Fitting an antibody to a Streptomyces immunity protein

A tryptophan, one helical turn from an arginine, marks this site on a SUKH-4 family immunity protein from Streptomyces. The binder is an antibody Fv, numbered sequentially along each chain. Every structure and every verdict on binding here comes from computation, not experiment.

Target: MFVRDSGRELEVRDLPSGRAVFLGAFEDGVNTYWLLIDSGEVWMVRGYDSDGDQQYGLVNSSVAGLQNVLEVWEAFIGSGRSDADDDYEDYVEDVIERARQCDPRVFEDEESWWPRIFEEVELGVLVPEDQ

Starting antibody: VH: EVQLVESGGGLIQPGGSLRLSCAASGLTLRNGVMSWVRQAPGKGLEWVSVIAIGGKTYYADSVKGRFTISRDNSKNTLYLQMNSLRAEDTAVYYCARFIVYEISWGQGTLVTVSS VL: DIQMTQSPSSLSASVGDRVTITCQASQDIRNRLNWYQQKPGKAPKLLIYDATSLDTGVPSRFSGSGSGTDFTFTISSLQPEDIATYYCQQLYSPPFTFGQGTRLEIK

In silico complex, binder last:
């Protein structure tokens, strides 16, 4: 999901929401995420809107929030659980609630990164990895 | 930069088998939803199969039981095993990545099923 | 499976015309809809993702709108290089089905 790019360490850029430091890239190789220096928020550089303006999206409200949600995510992916388990839906609901508690603000907007990812989990697009 | 390169297409008789490969660079296939999509000559795009990040697989009804999608993470390669091929399976086969914020397509490989 | 119904199946227009193509989903797919352009012999090219967002480098004459079940793709001023077949695709739930396509020609 997230990939640290050591070759771009300390890269700084002015985003519309403020001065930011490069943190890394998503595993898609296209989207990148950045730490806003003044706010401590983690933002993603995405695509463009119909007016040709580059889009940006909130990933986490802090680096600590990012680290905590990633721990929940990594535990989910590596859990060995199957969507065929009788209690799988209850398990997924618990995972989502634990992630939300790590960074509640991010989960208030359904179009933010993490809510979109967990929507794919609920729909069965993203499931724990086979062991 | 993401690149997807299909191979393994060719001419085969009905009832035969063929294995398509899709080599990926610029991304790790393990962490992406990967698809096979086909297009018969002069026809539209038809979804064939999807493999989810965790390994769960989905198939179009027209290929279920005959085709198997898989990936080899050590080779960063997606596969489509096609068995019991029929004339209606004749198409260009694309591998594609459909992630929330990123869509990539290969150039396609032609499969022709004809006696 | 979610059915995607695209209209029209073919269309002829003049350079400079406004072109509209519609796509209807058989159930609510929120904004999880992409638009593609495909030229003969080429792989499809992403133009619009999440119903309204332009992919990198896509000219601003292309736009998308809609949510839920009804979606519209618009070319504000048709150019000669826009001759292609256009497809919608839902990415809400597997299988990620396509519309049947709209072949666009210049008069």
């Amino acid at each position: 999901m997230f990939v640290r790019d050591s070759g771009r360490e300390l890269e700084v850029r002015d985003l519309p929401s403020g001065r930011a430091v490069f943190l890394g890239a998503f595993e898609d190789g296209v989207n990148t995420y950045w730490l806003l220096i003044d706010s401590g928020e983690v933002w993603m550089v995405r695509g463009y809107d119909s007016d040709g303006d580059q889009q940006y999206g909130l990933v986490n409200s802090s680096v600590a929030g990012l680290q905590n949600v990633l721990e929940v995510w990594e535990a989910f992916i590596g859990s060995g659980r199957s969507d065929a388990d009788d209690d799988y839906e209850d398990y997924v609901e618990d995972v989502i609630e634990r992630a939300r508690q790590c960074d509640p603000r991010v989960f208030e907007d359904e179009e933010s990164w993490w809510p979109r990812i967990f929507e794919e989990v609920e729909l069965g697009v993203l499931v724990p990895e086979d062991q | 930069e993401v690149q997807l390169v299909e191979s393994g297409g060719g001419l085969i008789q009905p009832g035969g088998s063929l294995r398509l490969s899709c080599a990926a660079s610029g991304l790790t296939l393990r962490n992406g939803v990967m698809s096979w999509v086909r297009q018969a000559p002069g026809k539209g795009l038809e979804w064939v199969s999807v493999i989810a990040i965790g390994g769960k697989t989905y198939y179009a009804d027209s290929v279920k039981g005959r085709f198997t999608i898989s990936r080899d993470n050590s080779k960063n390669t997606l596969y489509l095993q096609m068995n019991s091929l029929r004339a209606e399976d004749t198409a260009v086969y694309y591998c594609a990545r459909f992630i929330v914020y990123e869509i990539s397509w290969g150039q396609g490989t032609l499969v022709t099923v004809s006696s | 499976d979610i059915q995607m119904t695209q209209s029209p199946s073919s269309l002829s227009a003049s350079v400079g015309d406004r072109v509209t193509i519609t796509c209807q989903a058989s159930q609510d797919i929120r904004n999880r809809l992409n638009w593609y352009q495909q030229k003969p012999g080429k792989a499809p090219k992403l133009l619009i993702y999440d119903a309204t967002s332009l992919d990198t480098g896509v000219p601003s004459r292309f736009s998308g709108s809609g949510s839920g079940t009804d979606f519209t793709f618009t070319i504000s001023s048709l150019q000669p290089e826009d001759i292609a077949t256009y497809y919608c695709q839902q990415l809400y739930s597997p299988p990620f089905t396509f519309g049947q396509g709209t072949r666009l020609e210049i008069k």

Each candidate adds mutations to the incumbent, the best design so far, and is compared with it.

1. What happens with tyrosine in place of heavy-chain Arg30 and aspartate in place of light-chain Ser53? Prediction: the candidate is less likely to bind, by the model. Arg30, in CDR-H1, forms a salt bridge with target Glu129 that tyrosine cannot make, and Ser53 hydrogen-bonds to target Gln55. No reliable pose emerges to show the new contacts.

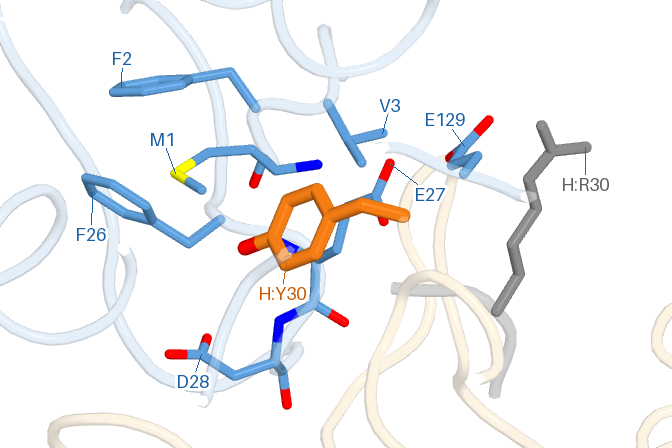
Heavy-chain position 30 near target Glu27 and Glu129, overlaid on the earlier pose, with the old arginine gray, the new tyrosine orange and the target blue. In every panel, a dashed line is a polar contact in that particular model; the text goes by what most predictions agree on, which may be fewer bonds.

2. How about asparagine in place of light-chain Tyr49 and tryptophan in place of light-chain Tyr92? Prediction: binding is less likely. Framework Tyr49 hydrogen-bonds to target Gln55 and the Gly47 backbone, while Tyr92 rests against target Leu123. The shorter asparagine may not reach those partners, but the model cannot place this candidate with confidence.

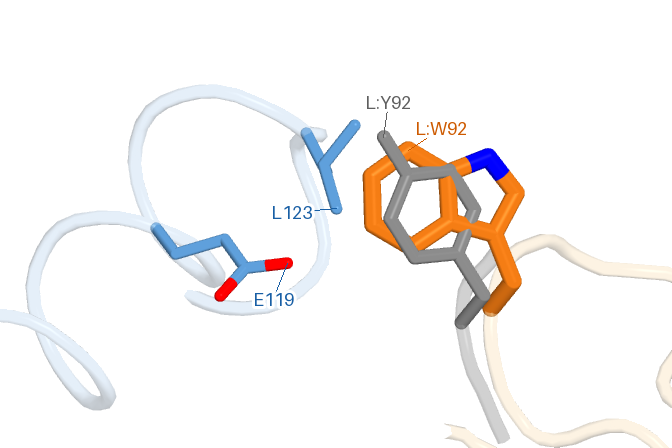
Tryptophan in place of light-chain Tyr92, overlaid near target Glu119 and Leu123.

3. What follows from arginine in place of heavy-chain Phe98, serine in place of light-chain Thr52 and tyrosine in place of light-chain Asp55? Prediction: this candidate is far more likely to bind and becomes the incumbent. In CDR-H3, Phe98 has no lasting contact, whereas arginine pairs with target Glu120. In CDR-L2, position 52 loses a faint touch on target Ser50, and position 55 goes from grazing target Tyr48 to grazing Val30. The new salt bridge may help, but three mutations and a shifted pose leave the credit unassigned.

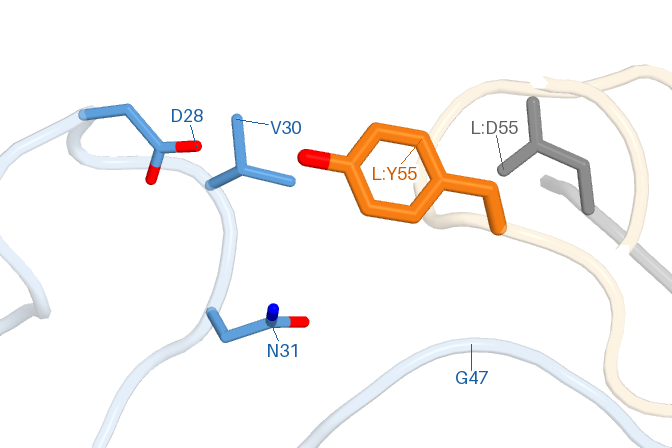
Tyrosine in place of light-chain Asp55, near target Asp28 and Val30.

4. And asparagine in place of heavy-chain Tyr58, with glutamate in place of light-chain Arg32 and asparagine in place of light-chain Asp50? Prediction: the model finds binding far less likely, with no dependable pose. Arg32 bridges to target Glu111 and Glu119, Asp50 pairs with target Arg116, and Tyr58 lies against target Leu123. Reversing one charge and erasing another probably spoils this complementary patch.

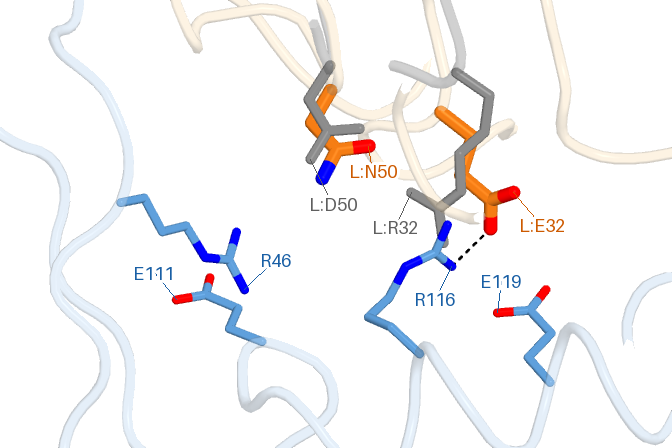
Glutamate and asparagine at light-chain positions 32 and 50, near target Glu111, Arg116 and Glu119.

5. What comes of isoleucine in place of heavy-chain Val100 and tryptophan in place of light-chain Ser52? Prediction: the pair is less likely to bind. Isoleucine keeps valine's contacts with target Trp113, Arg116 and Ile117 but loses the backbone hydrogen bond to Glu120, perhaps because its extra carbon nudges the loop. Tryptophan, like serine, finds no lasting partner.

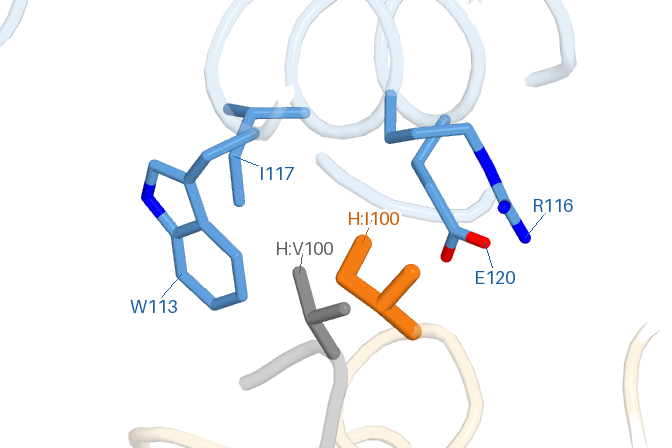
Isoleucine in place of heavy-chain Val100, beside target Trp113, Ile117 and Glu120.

6. What if the heavy chain takes aspartate in place of Gly54, proline in place of Val100 and arginine in place of Tyr101? Prediction: binding becomes far less likely, and the pose is uncertain. Gly54's backbone bonds to target Tyr88 and Val121, where a side chain may crowd it. Proline lacks the backbone NH that could bond to target Glu120. Arginine replaces a ring lying against target Met44, Arg46 and Trp113, risking repulsion from Arg46.

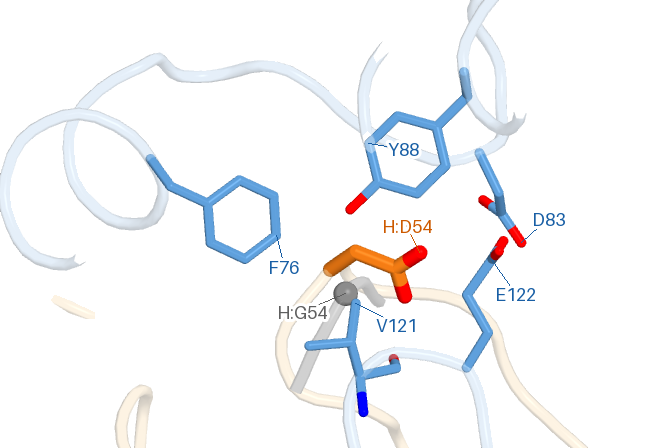
Aspartate in place of heavy-chain Gly54, overlaid near target Tyr88 and Val121.

7. How does the heavy chain fare with aspartate in place of Asn31 and phenylalanine in place of Tyr101? Prediction: it is more likely to bind, by the model, making a new incumbent. Position 31 gives up hydrogen bonds to target Glu27 and Trp73 and puts a negative charge near Glu27. Phenylalanine loses tyrosine's bonds to target Arg46 and Glu111 but meets Trp113 and Tyr56. These local changes hardly explain the gain; new contacts elsewhere, such as heavy-chain Ile53 against target Phe76, may contribute.

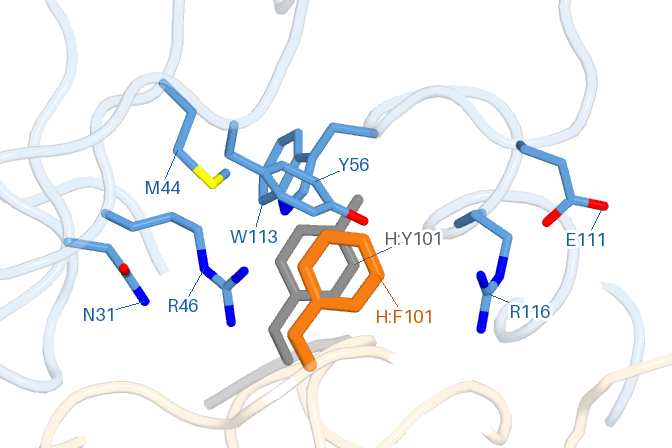
Phenylalanine in place of heavy-chain Tyr101, among target Arg46, Tyr56 and Trp113.

8. What about tyrosine in place of heavy-chain Leu27 and arginine in place of heavy-chain Lys56? Prediction: the odds of binding fall. Tyrosine meets target Glu27 more fully than leucine does. Arginine, in CDR-H2, keeps the backbone bond to target Asp83 but no longer packs there, reaching Val127 and Glu129 instead. Losses elsewhere at target Phe76 and Arg46 may outweigh the additions.

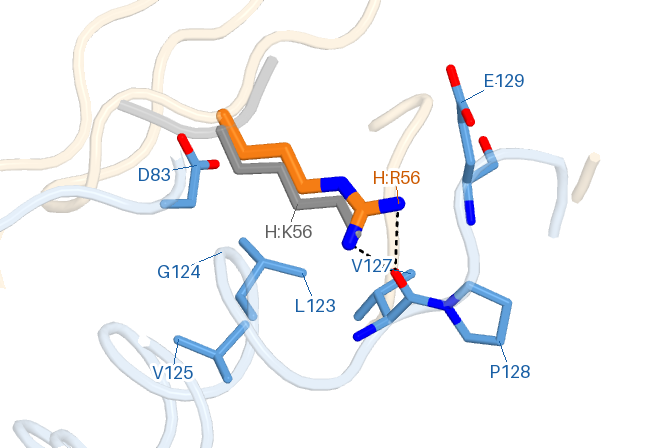
Arginine in place of heavy-chain Lys56, near target Asp83, Val127 and Glu129.

9. What does proline do in place of both heavy-chain Val33 and light-chain Arg32? Prediction: it leaves the antibody far less likely to bind, without a trustworthy pose. Val33 sits against target Glu120 and Leu123, and Arg32 pairs with target Glu111 and Glu119. Proline supplies no charge and may distort either loop.

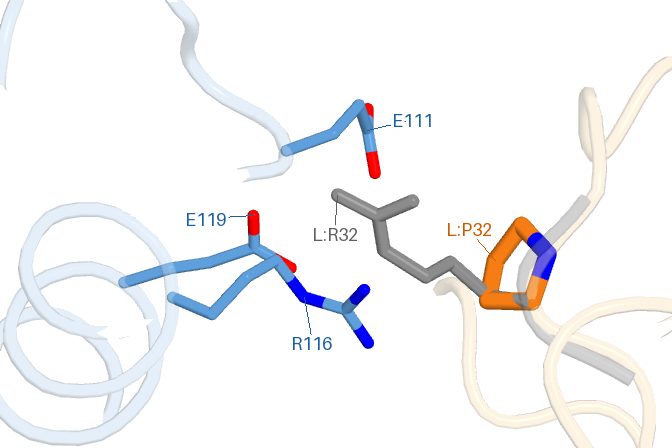
Proline in place of light-chain Arg32, overlaid near target Glu111 and Glu119.

10. Suppose the heavy chain has lysine in place of Arg30, tryptophan in place of Arg98 and arginine in place of Phe101? Prediction: the model rates binding far less likely and settles on no pose. In the incumbent these positions meet target Ile77, Glu120 and Trp113, respectively. A positive charge at 101 may again be unwelcome near the target's arginines, though the mutations cannot be separated.

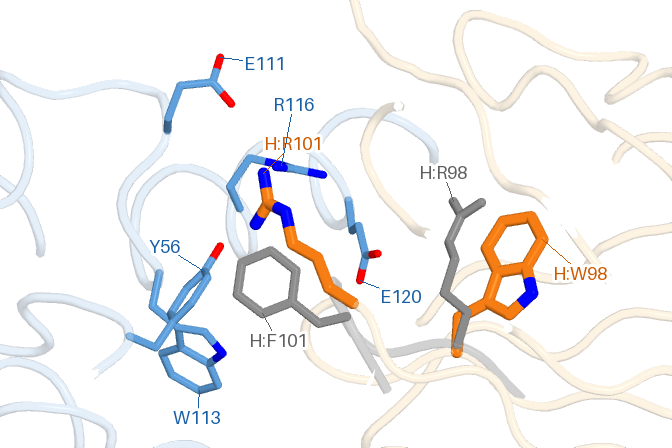
Tryptophan and arginine at heavy-chain positions 98 and 101, overlaid near target Trp113, Arg116 and Glu120.

11. How about tryptophan in place of heavy-chain Asp31 and asparagine in place of light-chain Arg30? Prediction: this candidate is far less likely to bind. Tryptophan removes the like charge beside target Glu27 and covers Met1, Glu27 and Trp73. Asparagine, however, forfeits salt bridges to target Glu110 and Glu111 and only brushes Glu119. The pose moves, costing contacts with target Ile77 and Leu123, which the added ring apparently cannot repay.

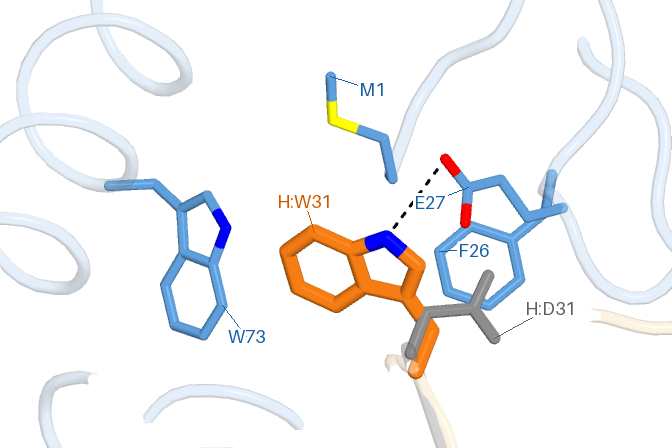
Tryptophan in place of heavy-chain Asp31, overlaid in the new pose near target Met1, Glu27 and Trp73.

12. What results from glutamate in place of heavy-chain Leu27 and isoleucine in place of heavy-chain Val100? Prediction: binding is far less likely, with no convincing placement. Leu27 grazes target Glu27, so glutamate could be repelled. Isoleucine may again disturb the backbone bond between heavy-chain position 100 and target Glu120.

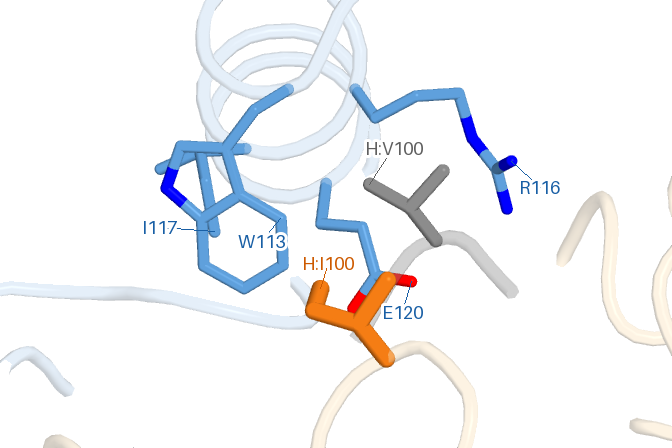
Isoleucine in place of heavy-chain Val100, near target Arg116, Ile117 and Glu120.

13. And tryptophan in place of heavy-chain Ile53, with leucine in place of heavy-chain Phe101? Prediction: by the model, the chance of binding drops sharply. Position 53 leaves target Phe76 for Met1, Trp73, Ile77, Leu126 and Glu129. Leucine keeps target Trp113 but exchanges Tyr56 for Met44. The antibody shifts and loses contacts with target Leu123, suggesting that the bulky tryptophan displaces it.

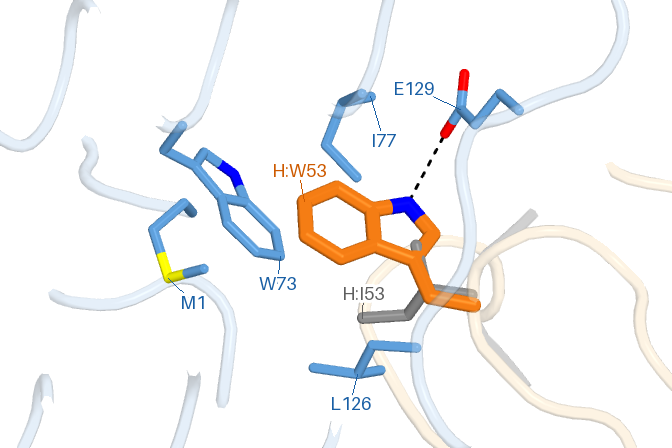
Tryptophan in place of heavy-chain Ile53, overlaid in the new pose near target Trp73, Ile77 and Glu129.

14. What if heavy-chain CDR-H3 carries tryptophan in place of Arg98, tyrosine in place of Phe101 and aspartate in place of Glu102? Prediction: it is less likely to bind. The salt bridge to target Glu120 dwindles to a faint touch, while tyrosine regains its bond to target Arg46. Aspartate loses glutamate's packing on target Phe26 and Asp28 yet keeps the like charge near Asp28, plausibly a poor trade. The pose also shifts.

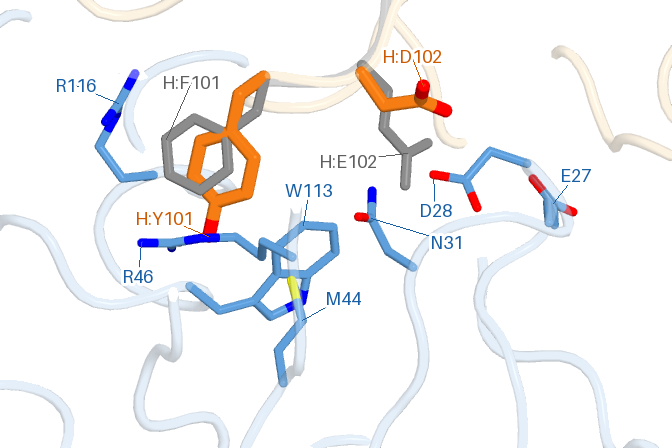
Tyrosine and aspartate at heavy-chain positions 101 and 102, near target Asp28, Arg46 and Trp113.

15. What if the heavy chain carries threonine in place of Ala52, tyrosine in place of Arg98 and serine in place of Glu102? Prediction: this candidate is more likely to bind and takes over as incumbent. Threonine keeps alanine's contact with target Leu123. Tyrosine only skims target Glu120, so that salt bridge appears dispensable. Serine replaces a like charge beside target Asp28 with a hydrogen bond, a plausible benefit, though the pose shifts and no mutation is isolated.

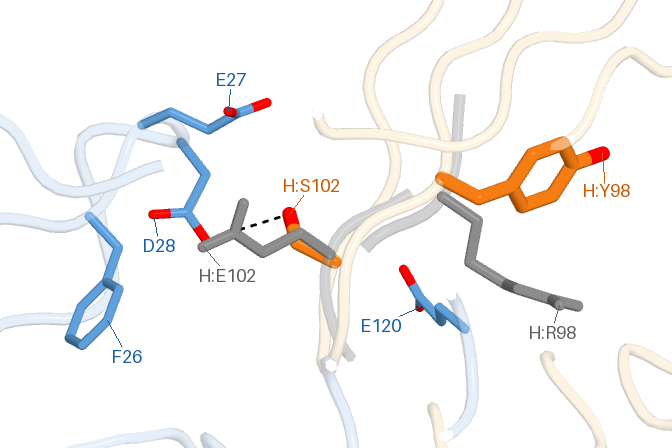
Tyrosine and serine at heavy-chain positions 98 and 102, near target Asp28 and Glu120.

Candidate 15 is the overall best, with a confidently modelled interface, and is predicted to be far more likely to bind than the start. It carries forward heavy-chain Asp31, Thr52, Tyr98, Phe101 and Ser102, and light-chain Ser52 and Tyr55.

Final antibody: VH: EVQLVESGGGLIQPGGSLRLSCAASGLTLRDGVMSWVRQAPGKGLEWVSVITIGGKTYYADSVKGRFTISRDNSKNTLYLQMNSLRAEDTAVYYCARYIVFSISWGQGTLVTVSS VL: DIQMTQSPSSLSASVGDRVTITCQASQDIRNRLNWYQQKPGKAPKLLIYDASSLYTGVPSRFSGSGSGTDFTFTISSLQPEDIATYYCQQLYSPPFTFGQGTRLEIK

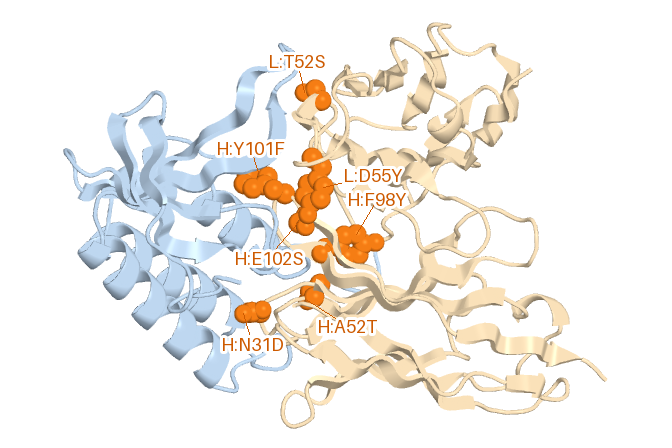
The final complex, target pale blue and antibody pale orange, with side chains that differ from the start as orange spheres.

The predictions favor a hydrophobic CDR-H3 against target Trp113 and Ile117: heavy-chain Ile99, a compact valine at 100 whose backbone bonds to target Glu120, and phenylalanine at 101. Beside it, they favor neutral, hydrogen-bonding heavy-chain Ser102 at target Asp28. In CDR-H2, they keep modest side chains, with heavy-chain Thr52 on target Leu123, Ile53 on Phe76 and Gly54 against the Asp83 backbone.

The light chain supplies matched charges, with Arg32 facing target Glu111 and Glu119 and Asp50 facing target Arg116, while its Tyr49 hydrogen-bonds to target Arg46. Since every mutation is tested in company, the cautions are inferences. The predictions discourage removing those charges or light-chain Arg30, introducing proline into contact loops, enlarging heavy-chain positions 53 and 100, and placing arginine at heavy-chain 101.